# A helical minibinder against a Bacteroidota DNA alkylation repair protein

The starting design is an 86-residue minibinder that lays two helices across a largely helical face of its target, a DNA alkylation repair protein from unclassified Bacteroidota. The target sequence may be just one domain of that protein.

Target: MTKVIKIISWFNENKNEENIKGMQRFGIKTDKTFGIKIPILRNFAKTIGKNTELARKLWQTDYHEAQILAVFITKPNELTEADLDLWVNDFNSWDICDQACMNIFDKTPFAEKKIFEWALREEEYVRRAAFAIIASIAVHDKKASNEKFIVSSQKCREKMEHG

Starting binder: MSKKELKEVFKALFEAMLEILDAIRKIRDKIDEDDLAIVRSAVISFGDKVFEALKKGDAKETIKIIKKELKKLKKFLKSLEKEHEE

This is the structural model for those sequences.
């Protein structure tokens, strides 16, 4: 709580009105944004350190920069499957979606399962997340085998009969 | 579209996703961070095109589009490799 208020205060002090206009042109919602660029948020996240509970609190503020920061300070091994489902349904811009998929979702044990559950969803950013995770796994997971992917796809297809 | 037809579409899609994984793995050490963003966008575009085809309700046509778009995506990924060799 106190840390959240302090972080929002920092966002206000670093607000970038010109970048907000640029974000609007690329379809990013700006009604709860400060226009702070990703590299600046990444550096700020280093000063905070990893803190998944703070990340969950920041996510709930619905500020654009708070959600990006939440991604950067989350320990992927502390995310639950429910966290992935809650966060993916909150995505309202491509940059939050891509950052979450590249930095945390792809590193969870749920990644392959969620790819198949999300790949044909009607919600644009849920579907986007499935394909962003595929790309990230392919780049980052040097130990991955297609075996986990095949098993997850079979389980997903079996569950489709129940809705 | 029947449940059997939808199952066949999903099978084709999941097989395509495996090929996408393998194709990216072959080039990942040869491309930079800017290229990774382009790859991500291309994979997302593949997913969108499959979804648009699926909405029309023709399973056989959707499977044809999956195969066509996979071929296009693999060719694009290979072209990124050639750009970095020069």
């Amino acid at each position: 709580m106190t840390k959240v208020i302090k972080i929002i205060s920092w966002f206000n002090e670093n607000k970038n009105e010109e970048n907000i206009k640029g974000m609007q042109r690329f379809g990013i919602k700006t009604d709860k944004t400060f226009g702070i660029k990703i590299p600046i948020l990444r550096n700020f996240a280093k000063t905070i350190g990893k803190n998944t509970e703070l990340a969950r609190k920041l996510w709930q503020t619905d500020y654009h920069e708070a959600q990006i920061l939440a991604v950067f300070i989350t320990k992927p091994n502390e995310l639950t499957e429910a966290d992935l489902d809650l966060w993916v349904n909150d995505f309202n811009s491509w940059d939050i979606c891509d950052q979450a998929c590249m930095n945390i979702f792809d590193k969870t044990p749920f990644a392959e399962k969620k790819i198949f559950e999300w790949a044909l969803r009607e919600e644009e950013y849920v579907r986007r997340a499935a394909f962003a995770i595929i790309a990230s796994i392919a780049v980052h997971d040097k130990k991955a085998s297609n075996e986990k992917f095949i098993v997850s796809s079979q389980k997903c297809r079996e569950k489709m009969e129940h809705g | 579209m029947s449940k059997k037809e939808l199952k066949e579409v999903f099978k084709a899609l999941f097989e395509a996703m495996l090929e996408i994984l393998d194709a990216i793995r072959k080039i990942r050490d040869k491309i930079d961070e800017d290229d990774l963003a382009i790859v991500r966008s291309a994979v997302i575009s593949f997913g969108d095109k499959v979804f648009e085809a699926l909405k029309k309700g023709d399973a056989k046509e959707t499977i044809k589009i999956i195969k066509k778009e996979l071929k296009k995506l693999k060719k694009f990924l290979k072209s990124l490799e050639k750009e970095h060799e020069e």

On binder helix 1, F10, F14, M17, L18 and L21 cover a hydrophobic stretch of the target that includes F116, L120, I134, F149 and M160. Further along, D22 and R25 hydrogen-bond to target N146. Helix 2 sets V43, I44 and F46 against target F131, flanked by salt bridges from R40 to target D98 and from D48 to target R127.

All structures and changes in binding described here are computed, not measured. Residues numbered up to 86 are the binder's, and all higher numbers are the target's.

## 1. I44K

The short version for I44K: much worse predicted binding than the starting design. On helix 2, I44 rests against target R128 and F131. Lysine gives up both contacts and forms a salt bridge with target D98, while binder R40 loses its own bridge to that residue. The new charge may compete with R40, and it probably sits poorly beside R128. The mutation is dropped.

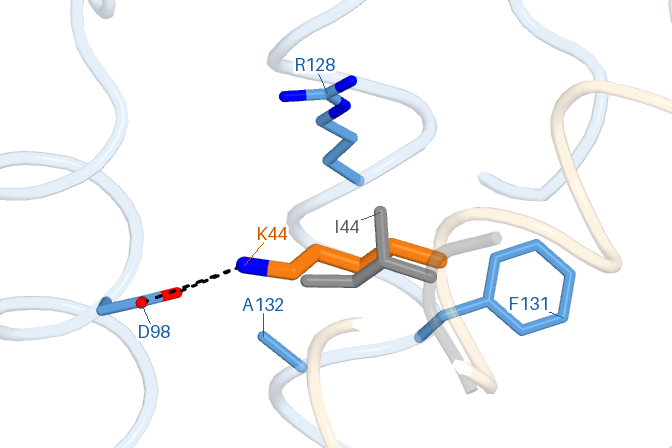
I44K near target D98, R128, F131 and A132, with the old side chain gray, the new one orange and target residues blue. The close-ups each come from a single predicted structure, whose polar contacts are dashed; the text follows the consensus of the predictions, so the two can differ.

## 2. K11N

For the K11N variant, the predicted strength of binding grows. K11, on helix 1, only grazes target R157, whereas asparagine hydrogen-bonds to it. Replacing a positive side chain with a neutral hydrogen-bond acceptor plausibly suits the neighboring arginine. Nearby, binder M17 trades contact with target F149 for I115. This becomes the best design so far.

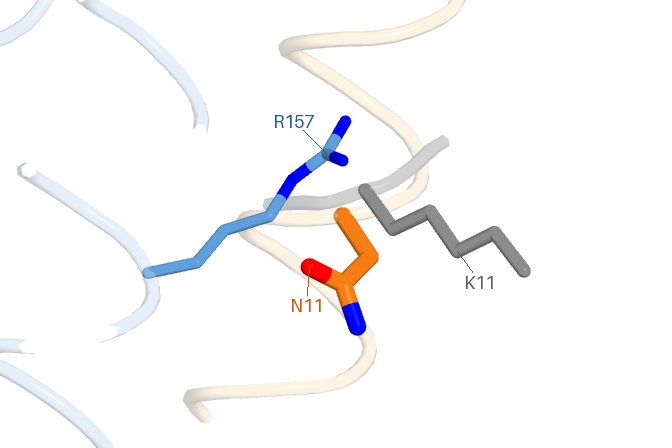
K11N beside target R157.

## 3. I44D

I44D on the binder: predicted binding about level with the best design so far. Aspartate loses isoleucine's contacts with target F131 and A132, but stays against R128 and forms a salt bridge with it. The charge pair may roughly repay the lost hydrophobic contact. Together with design 1, this suggests that the site accepts negative charge more readily than positive. I44 stays.

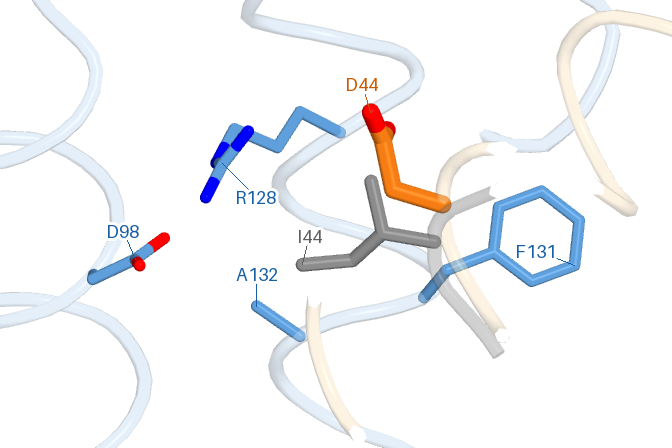
I44D among target D98, R128, F131 and A132.

## 4. L21Q

The short version for L21Q: no real change in expected binding. In the best design so far, L21 on helix 1 touches target A138 and F149. Glutamine keeps A138 and meets I134 in place of F149, which binder M17 picks up. Its methylene groups may supply enough of leucine's packing to make the swap tolerable. It is not carried forward.

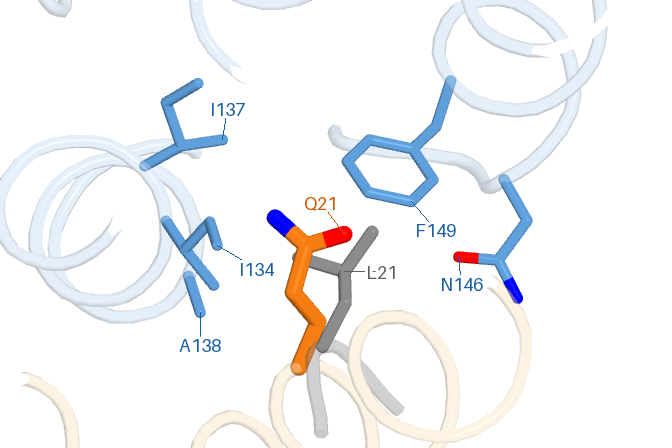
L21Q with target I134, I137, A138, N146 and F149.

## 5. L18E

For the L18E variant, modelled binding strengthens. L18 lies against target F149 and I150. Glutamate preserves both contacts and adds a hydrogen bond to S153 and a salt bridge with R157. Binder E15, one turn away on helix 1, now pairs with R157 too.

Position 18 appears to straddle the edge of the hydrophobic patch, so glutamate can pack with its stem while its carboxylate reaches polar partners. The best design so far is now K11N/L18E.

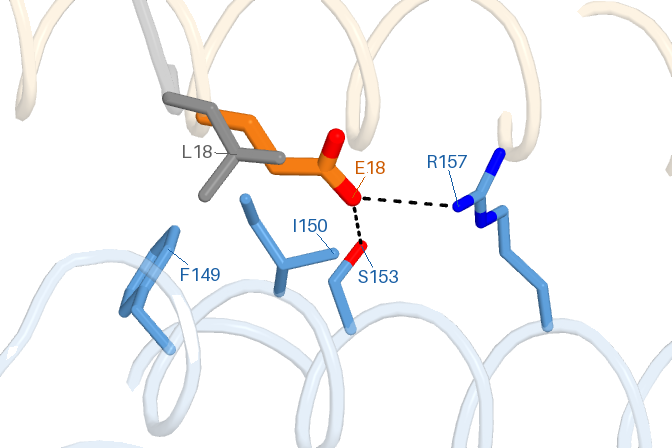
L18E with target F149, I150, S153 and R157.

## 6. K7N/F10L

K7N/F10L on the binder: predicted binding sharply down against the best design so far. Near the start of helix 1, K7 lies along target M160 and E161 and hydrogen-bonds to their backbone. The shorter asparagine hardly reaches them. L10 retains F10's partners, target L120 and M160, though with a smaller side chain. The salt bridge from binder E15 to R157 also disappears.

Lost reach at 7 or lost bulk at 10 could be responsible, and the pair cannot separate them. Neither mutation is kept.

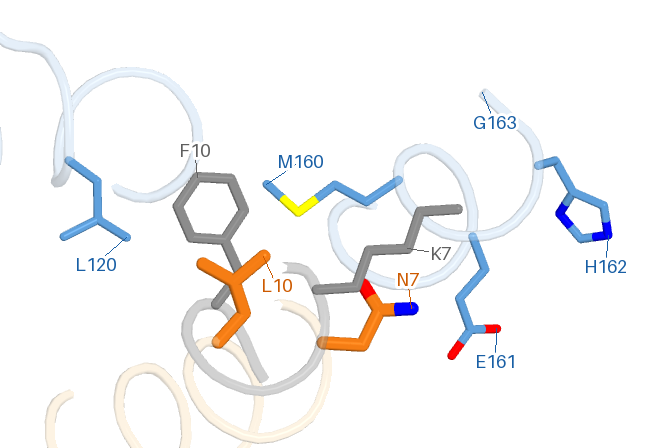
K7N/F10L near target L120, M160 and E161.

## 7. G47M/F51V

The short version for G47M/F51V: binding is predicted to be far weaker. The variant cannot be placed reliably on the target, so only the old contacts offer clues. On helix 2, G47 just brushes target R127 and F131, while F51 lies against L120, E122 and R127. Methionine may crowd a spot where the helix passes close to the target, and valine may leave a gap where the ring was. Either or both could matter, and both are discarded.

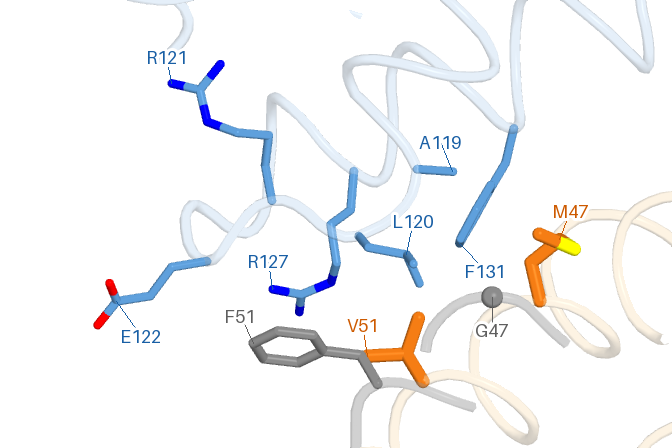
G47M/F51V near target L120, E122, R127 and F131.

## 8. I44K

For the I44K variant, now built on K11N/L18E, the computed strength of binding shrinks greatly. This time no dependable bound arrangement emerges. I44 again starts out against target R128 and F131, and a second poor result supports the inference that lysine is mismatched with this arginine-flanked site. Isoleucine remains.

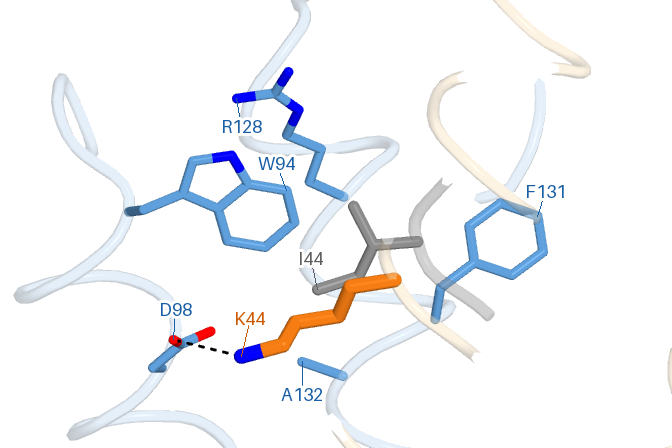
I44K with target W94, D98, R128, F131 and A132.

## 9. L36I

L36I on the binder: predicted binding essentially flat. Leucine and isoleucine both touch target V139 from the start of helix 2, and binder I24 also gains contact with V139 in the variant. This peripheral spot seems indifferent to how the hydrophobic side chain branches. L36 is retained.

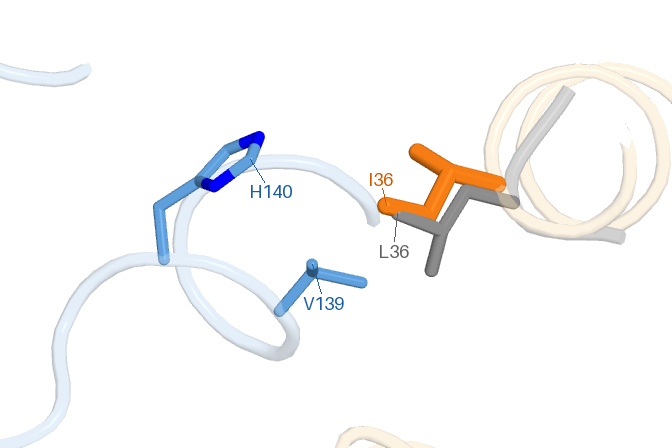
L36I beside target V139 and H140.

## 10. F14D

The short version for F14D: a large predicted loss of binding. F14 sits in the hydrophobic face of helix 1, against target F116, C156 and R157. With aspartate there, the binder's position on the target becomes uncertain.

Although R157 is close, this acid fares very differently from E18. The probable reason is that it removes a large ring and puts a short, charged group in nonpolar surroundings. F14 stays.

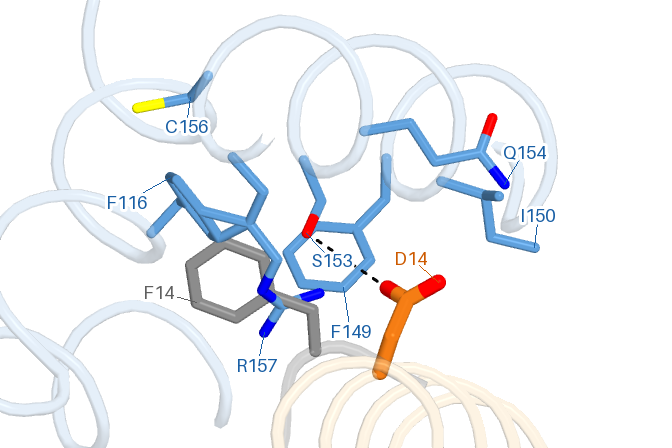
F14D among target F116, F149, S153, C156 and R157.

## 11. L21Q/R28N

For the L21Q/R28N variant, expected binding weakens markedly. Q21 keeps target F149 but exchanges I137 and N146 for A138. At the end of helix 1, R28 hydrogen-bonds to the backbone of target A138 and D141 and touches V139 and K142. N28 bonds to the backbone of A138 and V139, losing D141 and K142. Elsewhere, binder R25 gains a salt bridge with D141, but M17 loses F116 and F149, and E15 loses R157.

L21Q alone changes little in design 4, which casts suspicion on R28N or the combination. That comparison predates L18E, however, so the cause remains open. Both mutations are dropped.

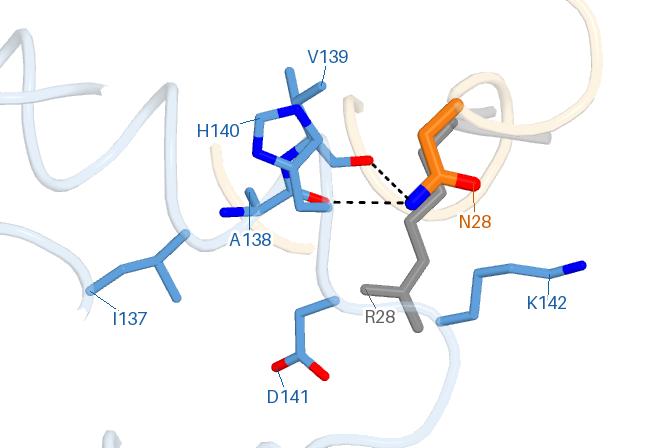
R28N near target A138, V139, D141 and K142.

## 12. I24Y

I24Y on the binder: predicted binding far below the best design so far. I24, on helix 1, rests against the small target residue A138. The tyrosine variant has no trustworthy placement, so its contacts are unknown. A long, rigid ring may simply not fit where the two backbones come this close. I24 is kept.

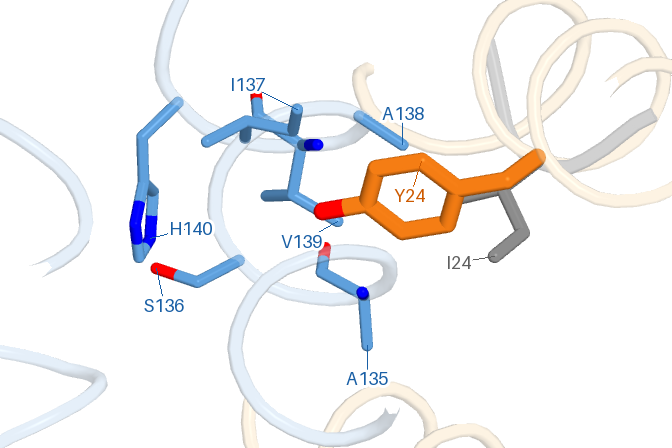
I24Y, with the variant laid onto the earlier design's pose, near target A135, A138 and V139.

## 13. R40Y

The short version for R40Y: much poorer modelled binding. R40 forms a salt bridge with target D98 and touches M102, A132 and A135. Tyrosine touches all of these plus S136, F149 and S153, but cannot make the salt bridge. The bridges from binder E15 to R157 and D48 to R127 vanish as well.

Such widespread changes suggest that the binder has shifted, and the broader contact at position 40 apparently fails to replace the charge pairs. R40 stays.

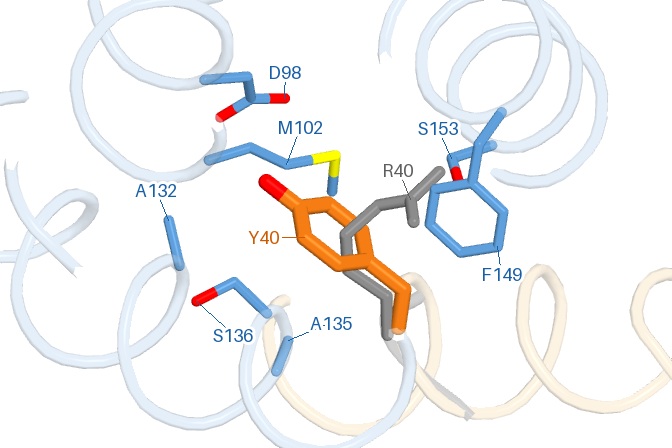
R40Y, with the old binder laid onto the new pose, near target D98, M102, A132, A135 and F149.

## 14. R28A/I44V

For the R28A/I44V variant, the predicted strength of binding rises. Alanine gives up R28's hydrogen bonds to target A138 and D141, but still touches V139 and K142, and its own backbone hydrogen-bonds to K142. It also removes a positive charge from beside that lysine. V44 keeps target R128 and F131 and adds A132, while binder R25 takes up a bond to the D141 backbone.

Relief of repulsion and a closer fit are both plausible, but neither mutation is isolated. Since N28 also removes the charge in design 11, neutralizing this position is no guarantee. Both mutations join the best design so far.

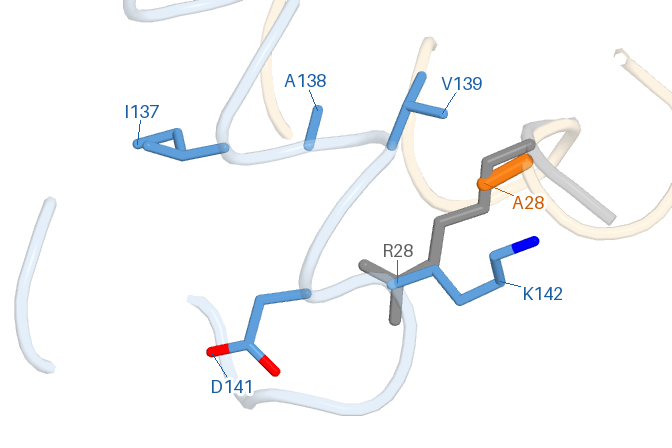
R28A near target A138, V139, D141 and K142.

## 15. D22A

D22A on the binder: predicted binding roughly unchanged. D22, on helix 1, hydrogen-bonds to target N146, which alanine only skims. The bond seems to contribute little, perhaps because water can replace it or because binder R25 also engages N146. D22 is retained.

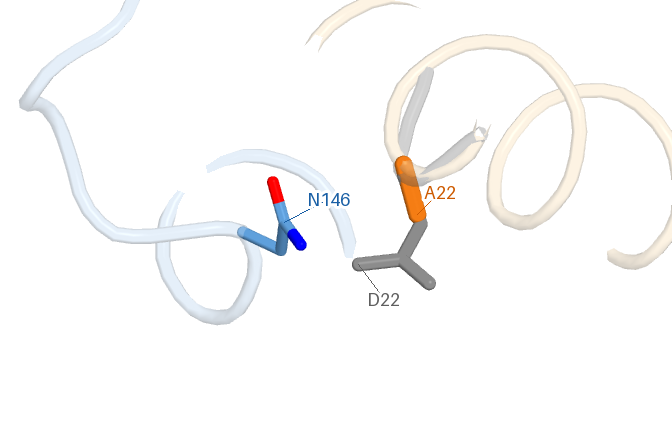
D22A beside target N146.

## The resulting design

The overall best is design 14, carrying K11N/L18E/R28A/I44V. It is predicted to bind far better than the starting design, and its interface is modelled with confidence.

Final binder: MSKKELKEVFNALFEAMEEILDAIRKIADKIDEDDLAIVRSAVVSFGDKVFEALKKGDAKETIKIIKKELKKLKKFLKSLEKEHEE

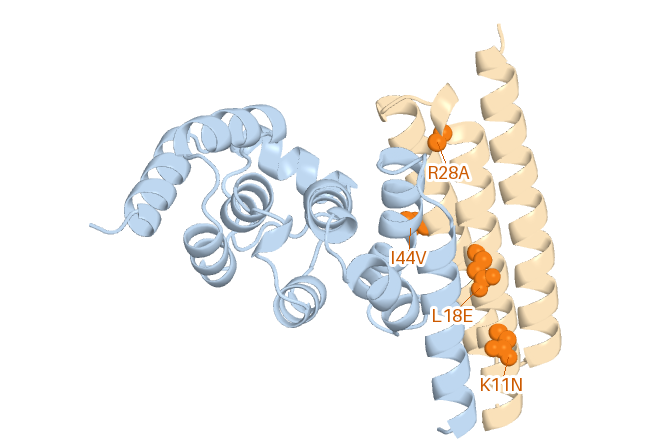
The whole final complex, with the target pale blue, the binder pale orange and the side chains that differ from the start as orange spheres.

## What this target wants from a binder

The predictions favor a hydrophobic center with polar edges matched to the target's charges. On binder helix 1, that means an aromatic ring at 14 against target F116 and C156, with M17 and L21 alongside and a compact aliphatic residue at 24 against A138. Around target R157, they favor neutral asparagine at 11 and glutamate at 18.

On helix 2, they favor arginine at 40 for target D98 and valine or isoleucine at 44 for F131, with aspartate tolerated there. D48 supplies a further salt bridge, to target R127. Alanine at 28 is supported only together with V44, and the case for keeping K7 with F10, and G47 with F51, likewise rests on paired mutations. L21Q alone, L36I and D22A make little predicted difference.

The computed results argue against lysine at 44, aspartate at 14, tyrosine at 24 or 40, and the L21Q/R28N combination.